# Substitutions in a minibinder against isocitrate dehydrogenase

The target is isocitrate dehydrogenase from Flavobacteriales, and the sequence used here may represent a single domain of the protein. Its binding site is almost entirely helical and mixes hydrophobic, polar and charged side chains.

Target sequence: MKKINLIDGHFNSFEAREILMDLCNKNLNFNQVQNFSSQIRFGKDDTNALKRIDSLNESKSSICEILNEAKATNKKLIIKSFIEIEYED

Starting minibinder, 94 residues: LEEVFAFVLRKGIEFAAVAMLPFDEHKPRLLRMRADFYREGEEAVEQAIAEGESPEDLREIKRIVRIGKRFFNFLLKQFEQDNKEEKALRGENQ

A model of the two together, with the target as the first chain:
């Protein structure tokens, strides 16, 4: 398993919104397309895609609240993000 | 039947990609893409009827087109809502 840093820095609320909402929306888009494909191919929802969609929408809401407060108080944000990658076998 | 599946999937992916772009600037394109999909989907159903497709295949074609229409409407509504929230935040900074 490897850890790879993707985000590590200090951001104002506008920079953080751009980076974080783009990330969330790209992942939402991917999972919405996955579920769409399952619906037309198999006539049923992709339950994993739906769970990810729900989780990502909750994440967007939580992030939006943090960004709104940072904007209102003129505070910068410290953001760190990494991914863990391993082969599945 | 496979051609309709590939068409609907491709158009859905294209629509989702455009929906990721700035909404106010691309809303007219999204609306046009939805209108085009509705028209082309109805043409696919009409062509299937004209070609004498089996009742089972025709049902499946209609289902796939219906799911596509729902997907377009869902994405458009979702990104329009996201855009409203973002504009409110930007407006507070001006």

The binder meets the target with helices 1 and 3. Binder F5, V8, L9, I64, I67 and F71 gather around target F36 and I40, while binder M20 lies against target N25, K26 and N29. Further along helix 3, Q78, D82 and L89 reach target Q32, K60 and R17, respectively.

All structures and binding changes here are computed from predicted interfaces, and none is measured. Each mutant is built on and compared with the current lead, initially the starting design.

## A16Q/R90Y

A16Q/R90Y is predicted to weaken binding and is set aside. In the lead, A16 on helix 1 makes a backbone hydrogen bond to target N29, and R90 on helix 3 grazes target E18 and K71. The mutant cannot be placed reliably on the target, so its contacts are unknown and neither substitution can be singled out.

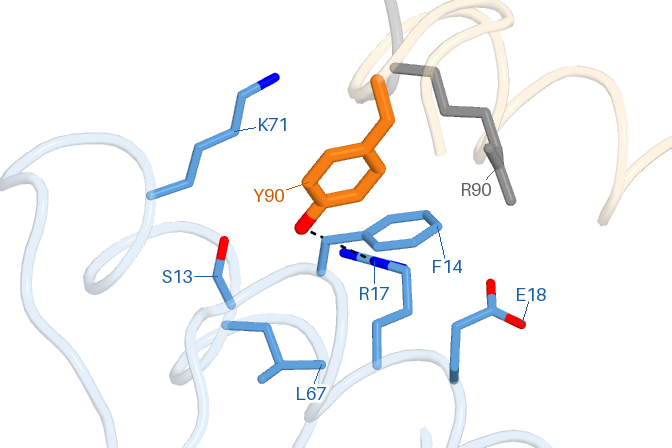
R90Y near target R17, E18 and K71, with the old side chain in gray, the new one in orange and target residues in blue. Dashes in these pictures mark polar contacts in a single prediction; some don't hold up in repeat predictions, and the text doesn't count them.

## L89D/E92Q

This pair is predicted to be harmless but brings no gain, so the lead stands. Near the end of helix 3, D89 keeps leucine's contact with target R17 and its backbone hydrogen bond to target K71, and adds a salt bridge to R17. That charge pair may only repay the loss of hydrophobic surface. Binder loop position 92 has no lasting contact either way.

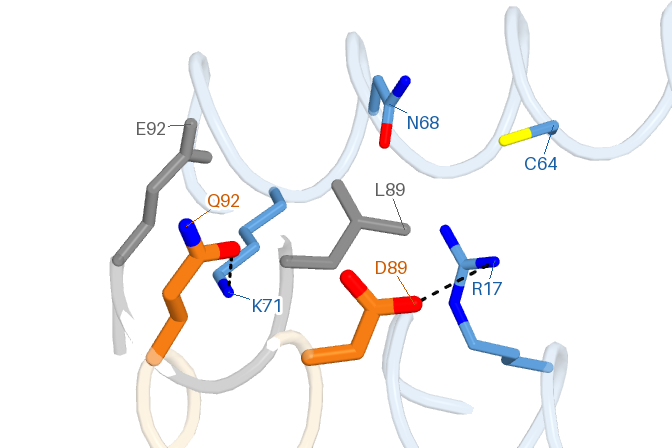
L89D/E92Q with target R17, N68 and K71.

## A17L/F71Y

A17L/F71Y is predicted to be severely damaging and is dropped. A17 on helix 1 has no regular partner on the target, whereas F71 on helix 3 rests against target Q32, V33 and F36. Both substitutions add bulk, which might disturb the binder's fold or its interface, but the modelled complex is too uncertain to tell.

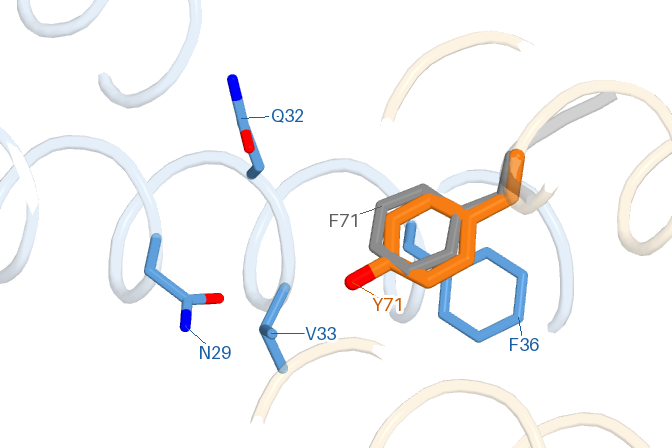
F71Y beside target N29, Q32, V33 and F36.

## V8M/Q78H

Binding is predicted to weaken sharply with V8M/Q78H, which is not kept. V8 on helix 1 touches target F36 and I40, and Q78 hydrogen-bonds to target Q32. Methionine may be too long, or histidine may miss the hydrogen bond. No dependable bound structure emerges to separate these possibilities.

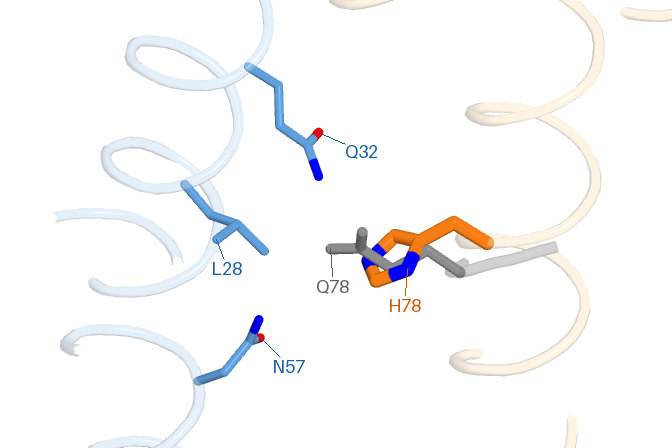
Q78H with target L28, Q32 and N57.

## E92A/N93K

E92A/N93K is predicted to be tolerated, leaving the lead unchanged. Both positions lie in the binder's terminal loop, where neither original residue engages the target consistently. A92 just brushes target K71 and K93 finds no stable partner, suggesting that these side chains contribute little.

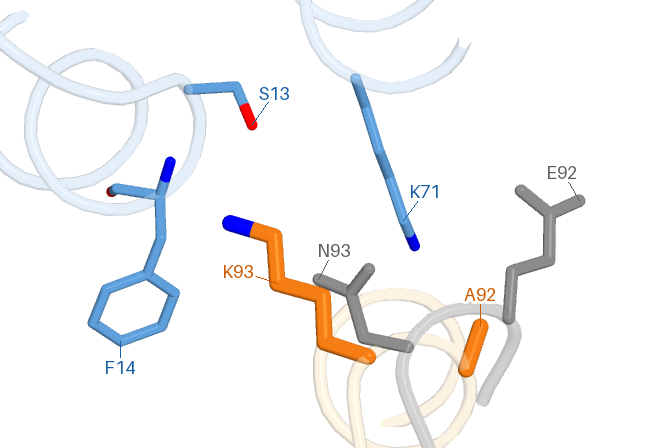
E92A/N93K near target S13, F14 and K71.

## G12Y/M20Y

These helix 1 substitutions are predicted to be very harmful and are discarded. G12 sits at the edge of contact with target F36, and flexible M20 lies along target N25, K26 and N29. A rigid tyrosine ring could crowd either spot, although the mutant's placement is too doubtful to show a clash.

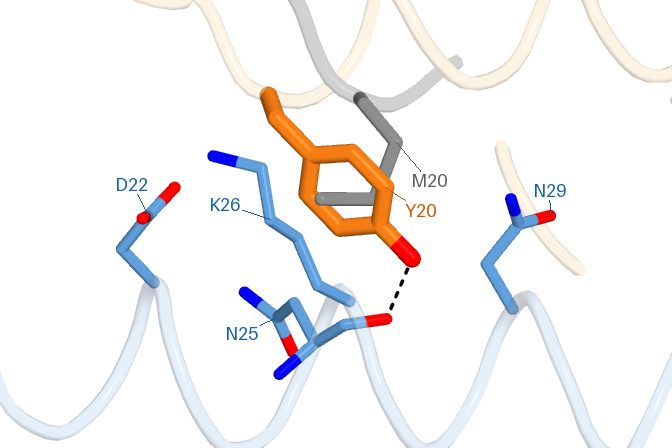
M20Y beside target N25, K26 and N29.

## G68V

G68V alone is predicted to weaken binding greatly, so glycine stays. This helix 3 residue only skims target F36, and the valine mutant has no well-defined bound position. The lack of a side chain probably leaves room for the target's ring or for close packing of the binder's own helices.

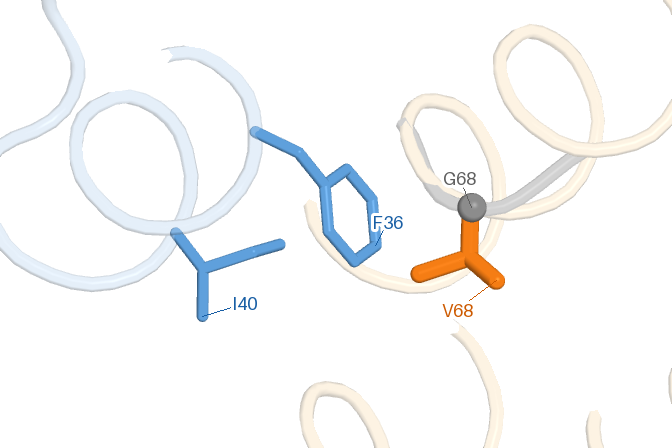
G68V with target F36 and I40.

## F71L/L75A

Shrinking two helix 3 side chains with F71L/L75A is predicted to be highly damaging, and the lead is retained. F71 covers target Q32, V33 and F36, while L75 makes only glancing contact with Q32. Lost hydrophobic packing is a plausible cause, but the mutant yields no trustworthy complex and either substitution could be responsible.

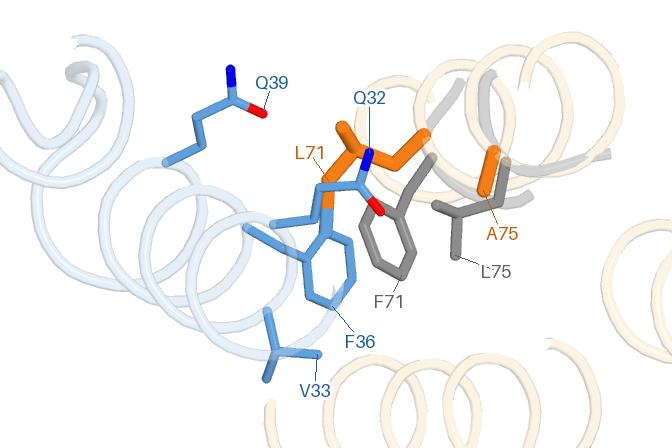
F71L/L75A near target Q32, V33 and F36.

## F71Y

On its own, F71Y is predicted to be harmful and is not adopted. It adds only a hydroxyl to the ring facing target Q32, V33 and F36, yet the binder's placement becomes uncertain. The site may lack room or a partner for that polar group. The loss is smaller than with A17L/F71Y, which suggests that A17L carries its own cost in that pair.

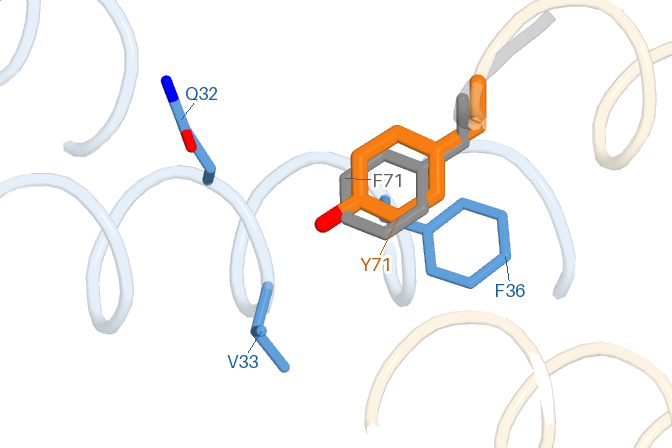
F71Y with target Q32, V33 and F36.

## L89F

L89F is predicted to strengthen binding substantially, and this mutant becomes the current lead. Leucine's side chain leans on target R17, whereas phenylalanine also reaches target S13, F14, L67 and K71. The backbone hydrogen bond to K71 survives. The larger, flat ring appears to fill a pocket between target helices, lined by hydrophobic residues and the aliphatic stems of arginine and lysine.

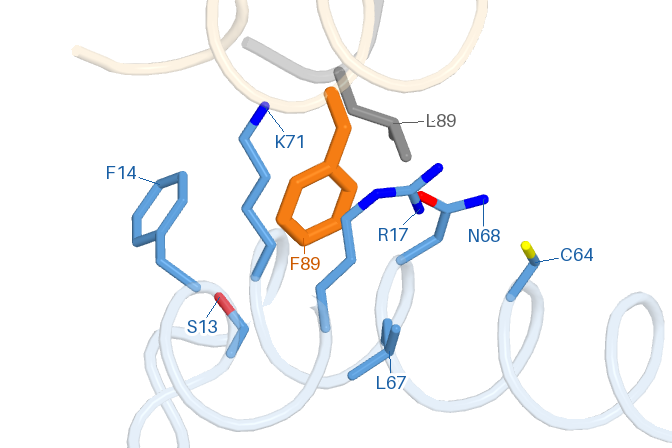
L89F among target S13, F14, R17, L67 and K71.

## F89D

F89D is predicted to weaken binding markedly, so F89 is carried forward. Aspartate forms a salt bridge with target R17 and keeps the backbone hydrogen bond, but gives up the packing against target S13, F14, L67 and K71. Elsewhere, binder M20 loses target N25, and binder R63 loses its hydrogen bond to target I40. A charge pair seems a poor replacement for a filled pocket.

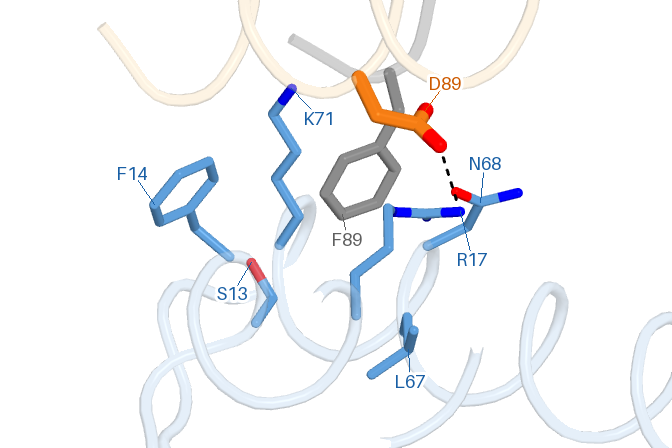
F89D among target F14, R17, L67 and K71.

## F5R/E86D

F5R/E86D is predicted to be advantageous and joins the lead. On helix 1, F5 lies against target I40 and R41, while its replacement touches I40 and hydrogen-bonds to that residue's backbone. On helix 3, the shorter D86 turns a marginal contact with target R17 into a salt bridge. Binder L9 shifts from target F36 toward R41, and binder R63 releases the backbone of target I40. Either new polar interaction could account for the gain.

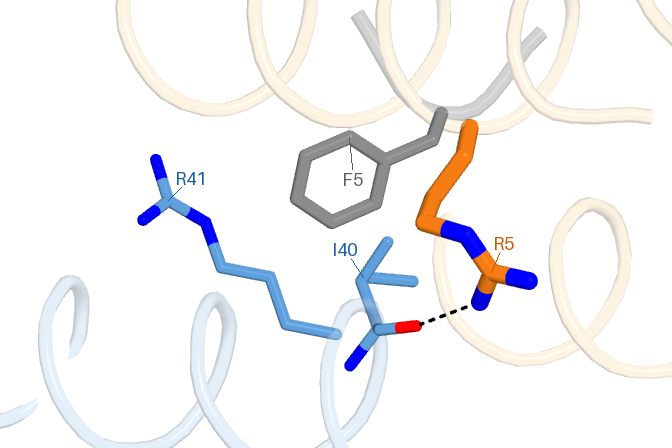
F5R beside target I40 and R41.

## V45I/A50S

This pair is predicted to be damaging and is left out. Both positions are on helix 2, without sustained target contact before or after. Even so, binder R5 loses its hold on target I40 and binder V8 leaves target F36, while binder R63 and Q78 gain hydrogen bonds to target I40 and N29, respectively. Altered packing within the binder may be shifting the interface helices.

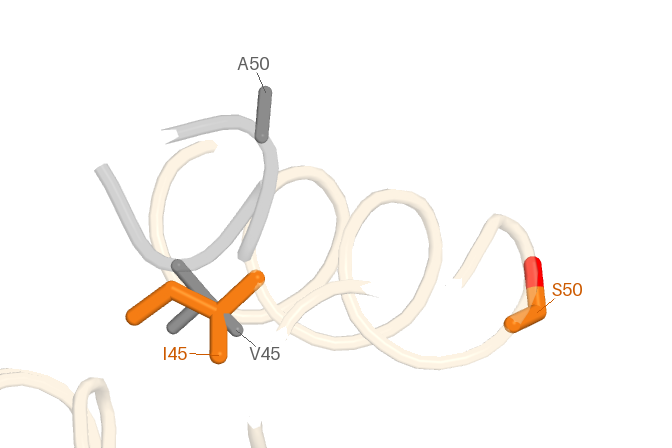
V45I/A50S, with no target residue near enough to draw.

## I64M/F79R

I64M/F79R, on helix 3, is predicted to be helpful and gives the new lead. Methionine contacts target I40, as isoleucine does, while R79 gives up phenylalanine's faint contact with target N29. Binder R63 regains its hydrogen bond to the backbone of target I40, and binder R5 stops packing against that residue. These modest shifts do not clearly explain the improvement.

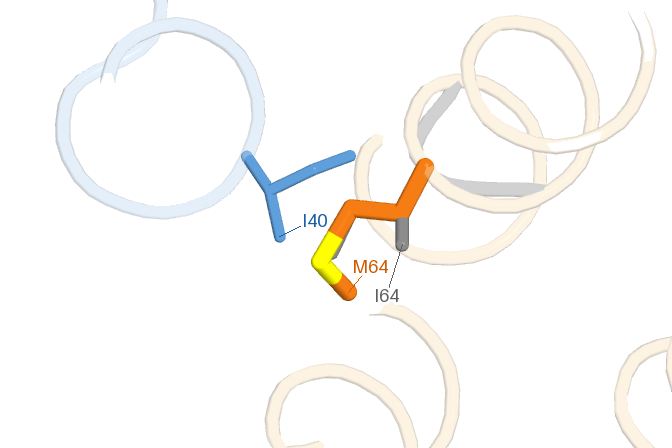
I64M next to target I40.

## R63K/E85R

R63K/E85R is predicted to be tolerated, without displacing the lead. On helix 3, R63 hydrogen-bonds to the backbone of target Q39 and I40, whereas lysine merely grazes target G43. Binder position 85 stays at the fringe of target R17 with either charge. Binder R5 recovers its packing against target I40, which may offset the lost bonds.

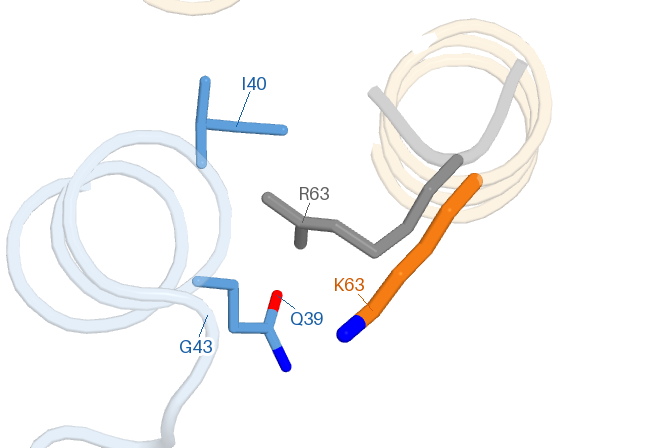
R63K near target Q39, I40 and G43.

## I67V/R70K

These conservative helix 3 substitutions are predicted to leave binding about the same and are not carried forward. Although smaller than isoleucine, V67 still reaches target F36, Q39 and I40, which probably explains the tolerance. Neither arginine nor lysine at binder position 70 holds a contact with the target.

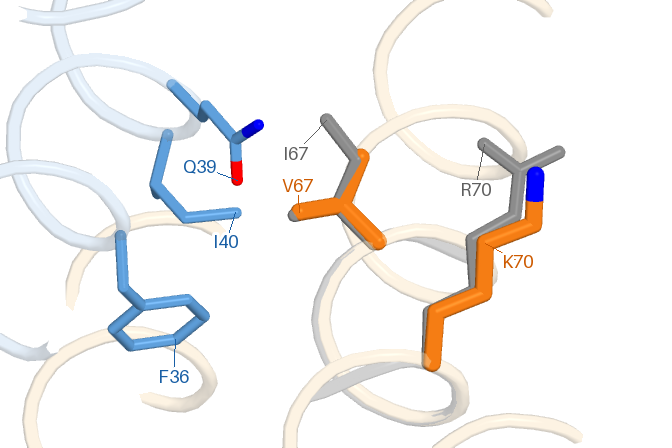
I67V/R70K with target F36, Q39 and I40.

## M20V/F89Q

Binding is predicted to weaken with M20V/F89Q, so the lead stays. The shorter V20 keeps target N29 but loses N25 and K26. Q89 retains target R17 and the backbone bond to K71, and adds a hydrogen bond to target N68, but forfeits the ring's other packing. Both positions lose contact surface, so both may contribute.

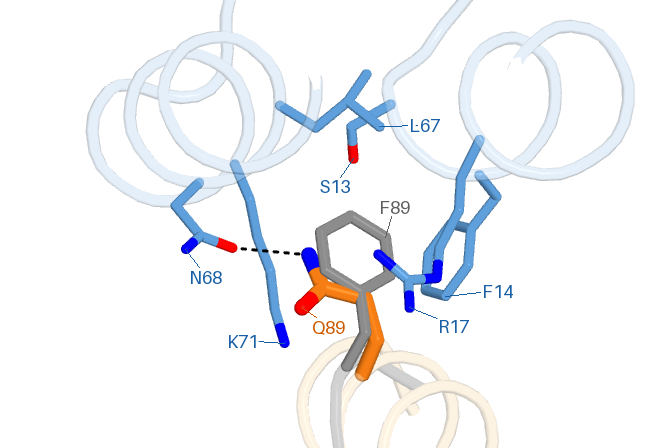
F89Q among target F14, R17, N68 and K71.

## F74L

F74L is predicted to be harmless, with no advantage over the lead, which keeps F74. Either side chain at this helix 3 position only brushes target Q32, and neighbouring binder L75 settles against Q32 in the mutant. An aromatic ring seems dispensable here.

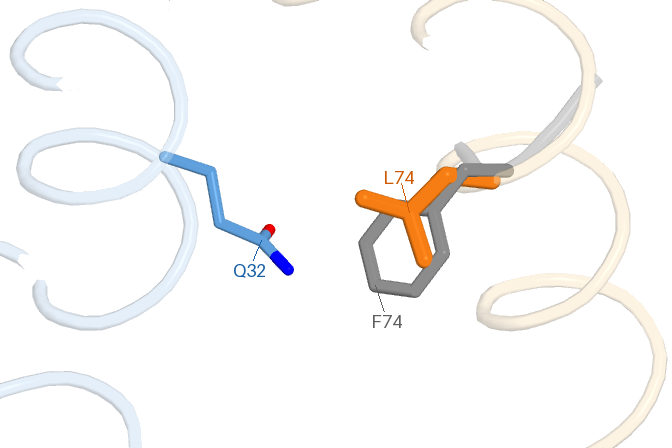
F74L next to target Q32.

## R5M/F89L

R5M/F89L is predicted to be harmful and is not retained. M5 touches target R41, but its side chain cannot donate arginine's hydrogen bond to the backbone of target I40. L89 contacts target R17, L67 and N68 and keeps the backbone bond to K71, yet falls short of target S13 and F14. This fits a preference for phenylalanine at 89, though R5M may share the cost.

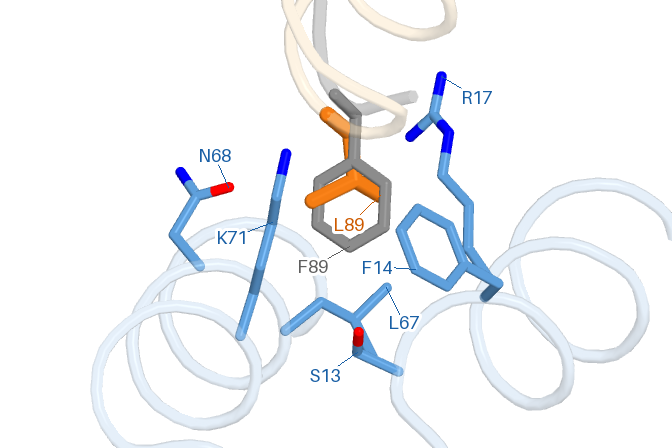
F89L among target S13, F14, R17 and L67.

## The final design: F5R/I64M/F79R/E86D/L89F

The best design of the series is predicted to bind far more strongly than the starting one, and its interface is modelled with confidence.

Final sequence: LEEVRAFVLRKGIEFAAVAMLPFDEHKPRLLRMRADFYREGEEAVEQAIAEGESPEDLREIKRMVRIGKRFFNFLLKQREQDNKEDKAFRGENQ

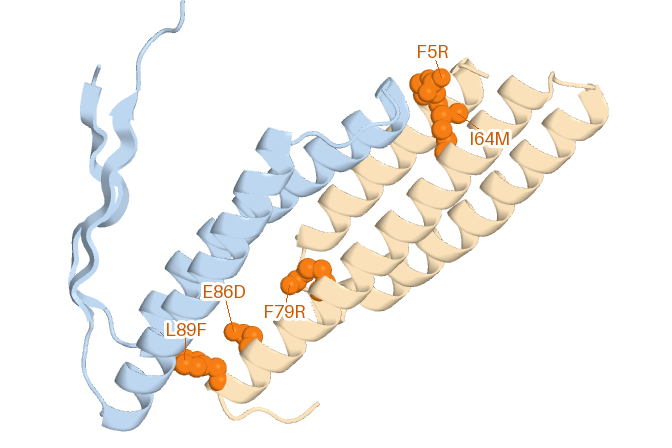
The final complex, with the target in pale blue, the binder in pale orange and side chains that differ from the start as orange spheres.

## What this target wants from a binder

The predictions favor hydrophobic packing in two regions. The pocket formed by target S13, F14, R17, L67 and K71 prefers phenylalanine at binder position 89, the clearest single gain in the series. The patch around target V33, F36 and I40 is covered by binder V8, L9, M64, I67 and F71, with glycine favored over valine at 68.

Polar contacts border these regions. Binder R5 and R63 bond to the target backbone at Q39 and I40, although R63 appears replaceable. Binder Q78 hydrogen-bonds to target Q32, and binder D82 and D86 pair with target K60 and R17. Binder A16 and M20 meet target N29. Support for R5, D86, M64 and R79 comes only from paired substitutions.

The predictions argue against tyrosine at binder position 71 and smaller or polar residues at 89. They also disfavor the tested pairs that add bulk to helix 1 at 8, 12, 16, 17 or 20, trim 71 and 75, or alter helix 2 at 45 and 50. Valine at 67, leucine at 74 and the tested substitutions at 70, 85, 92 and 93 are predicted to be tolerated.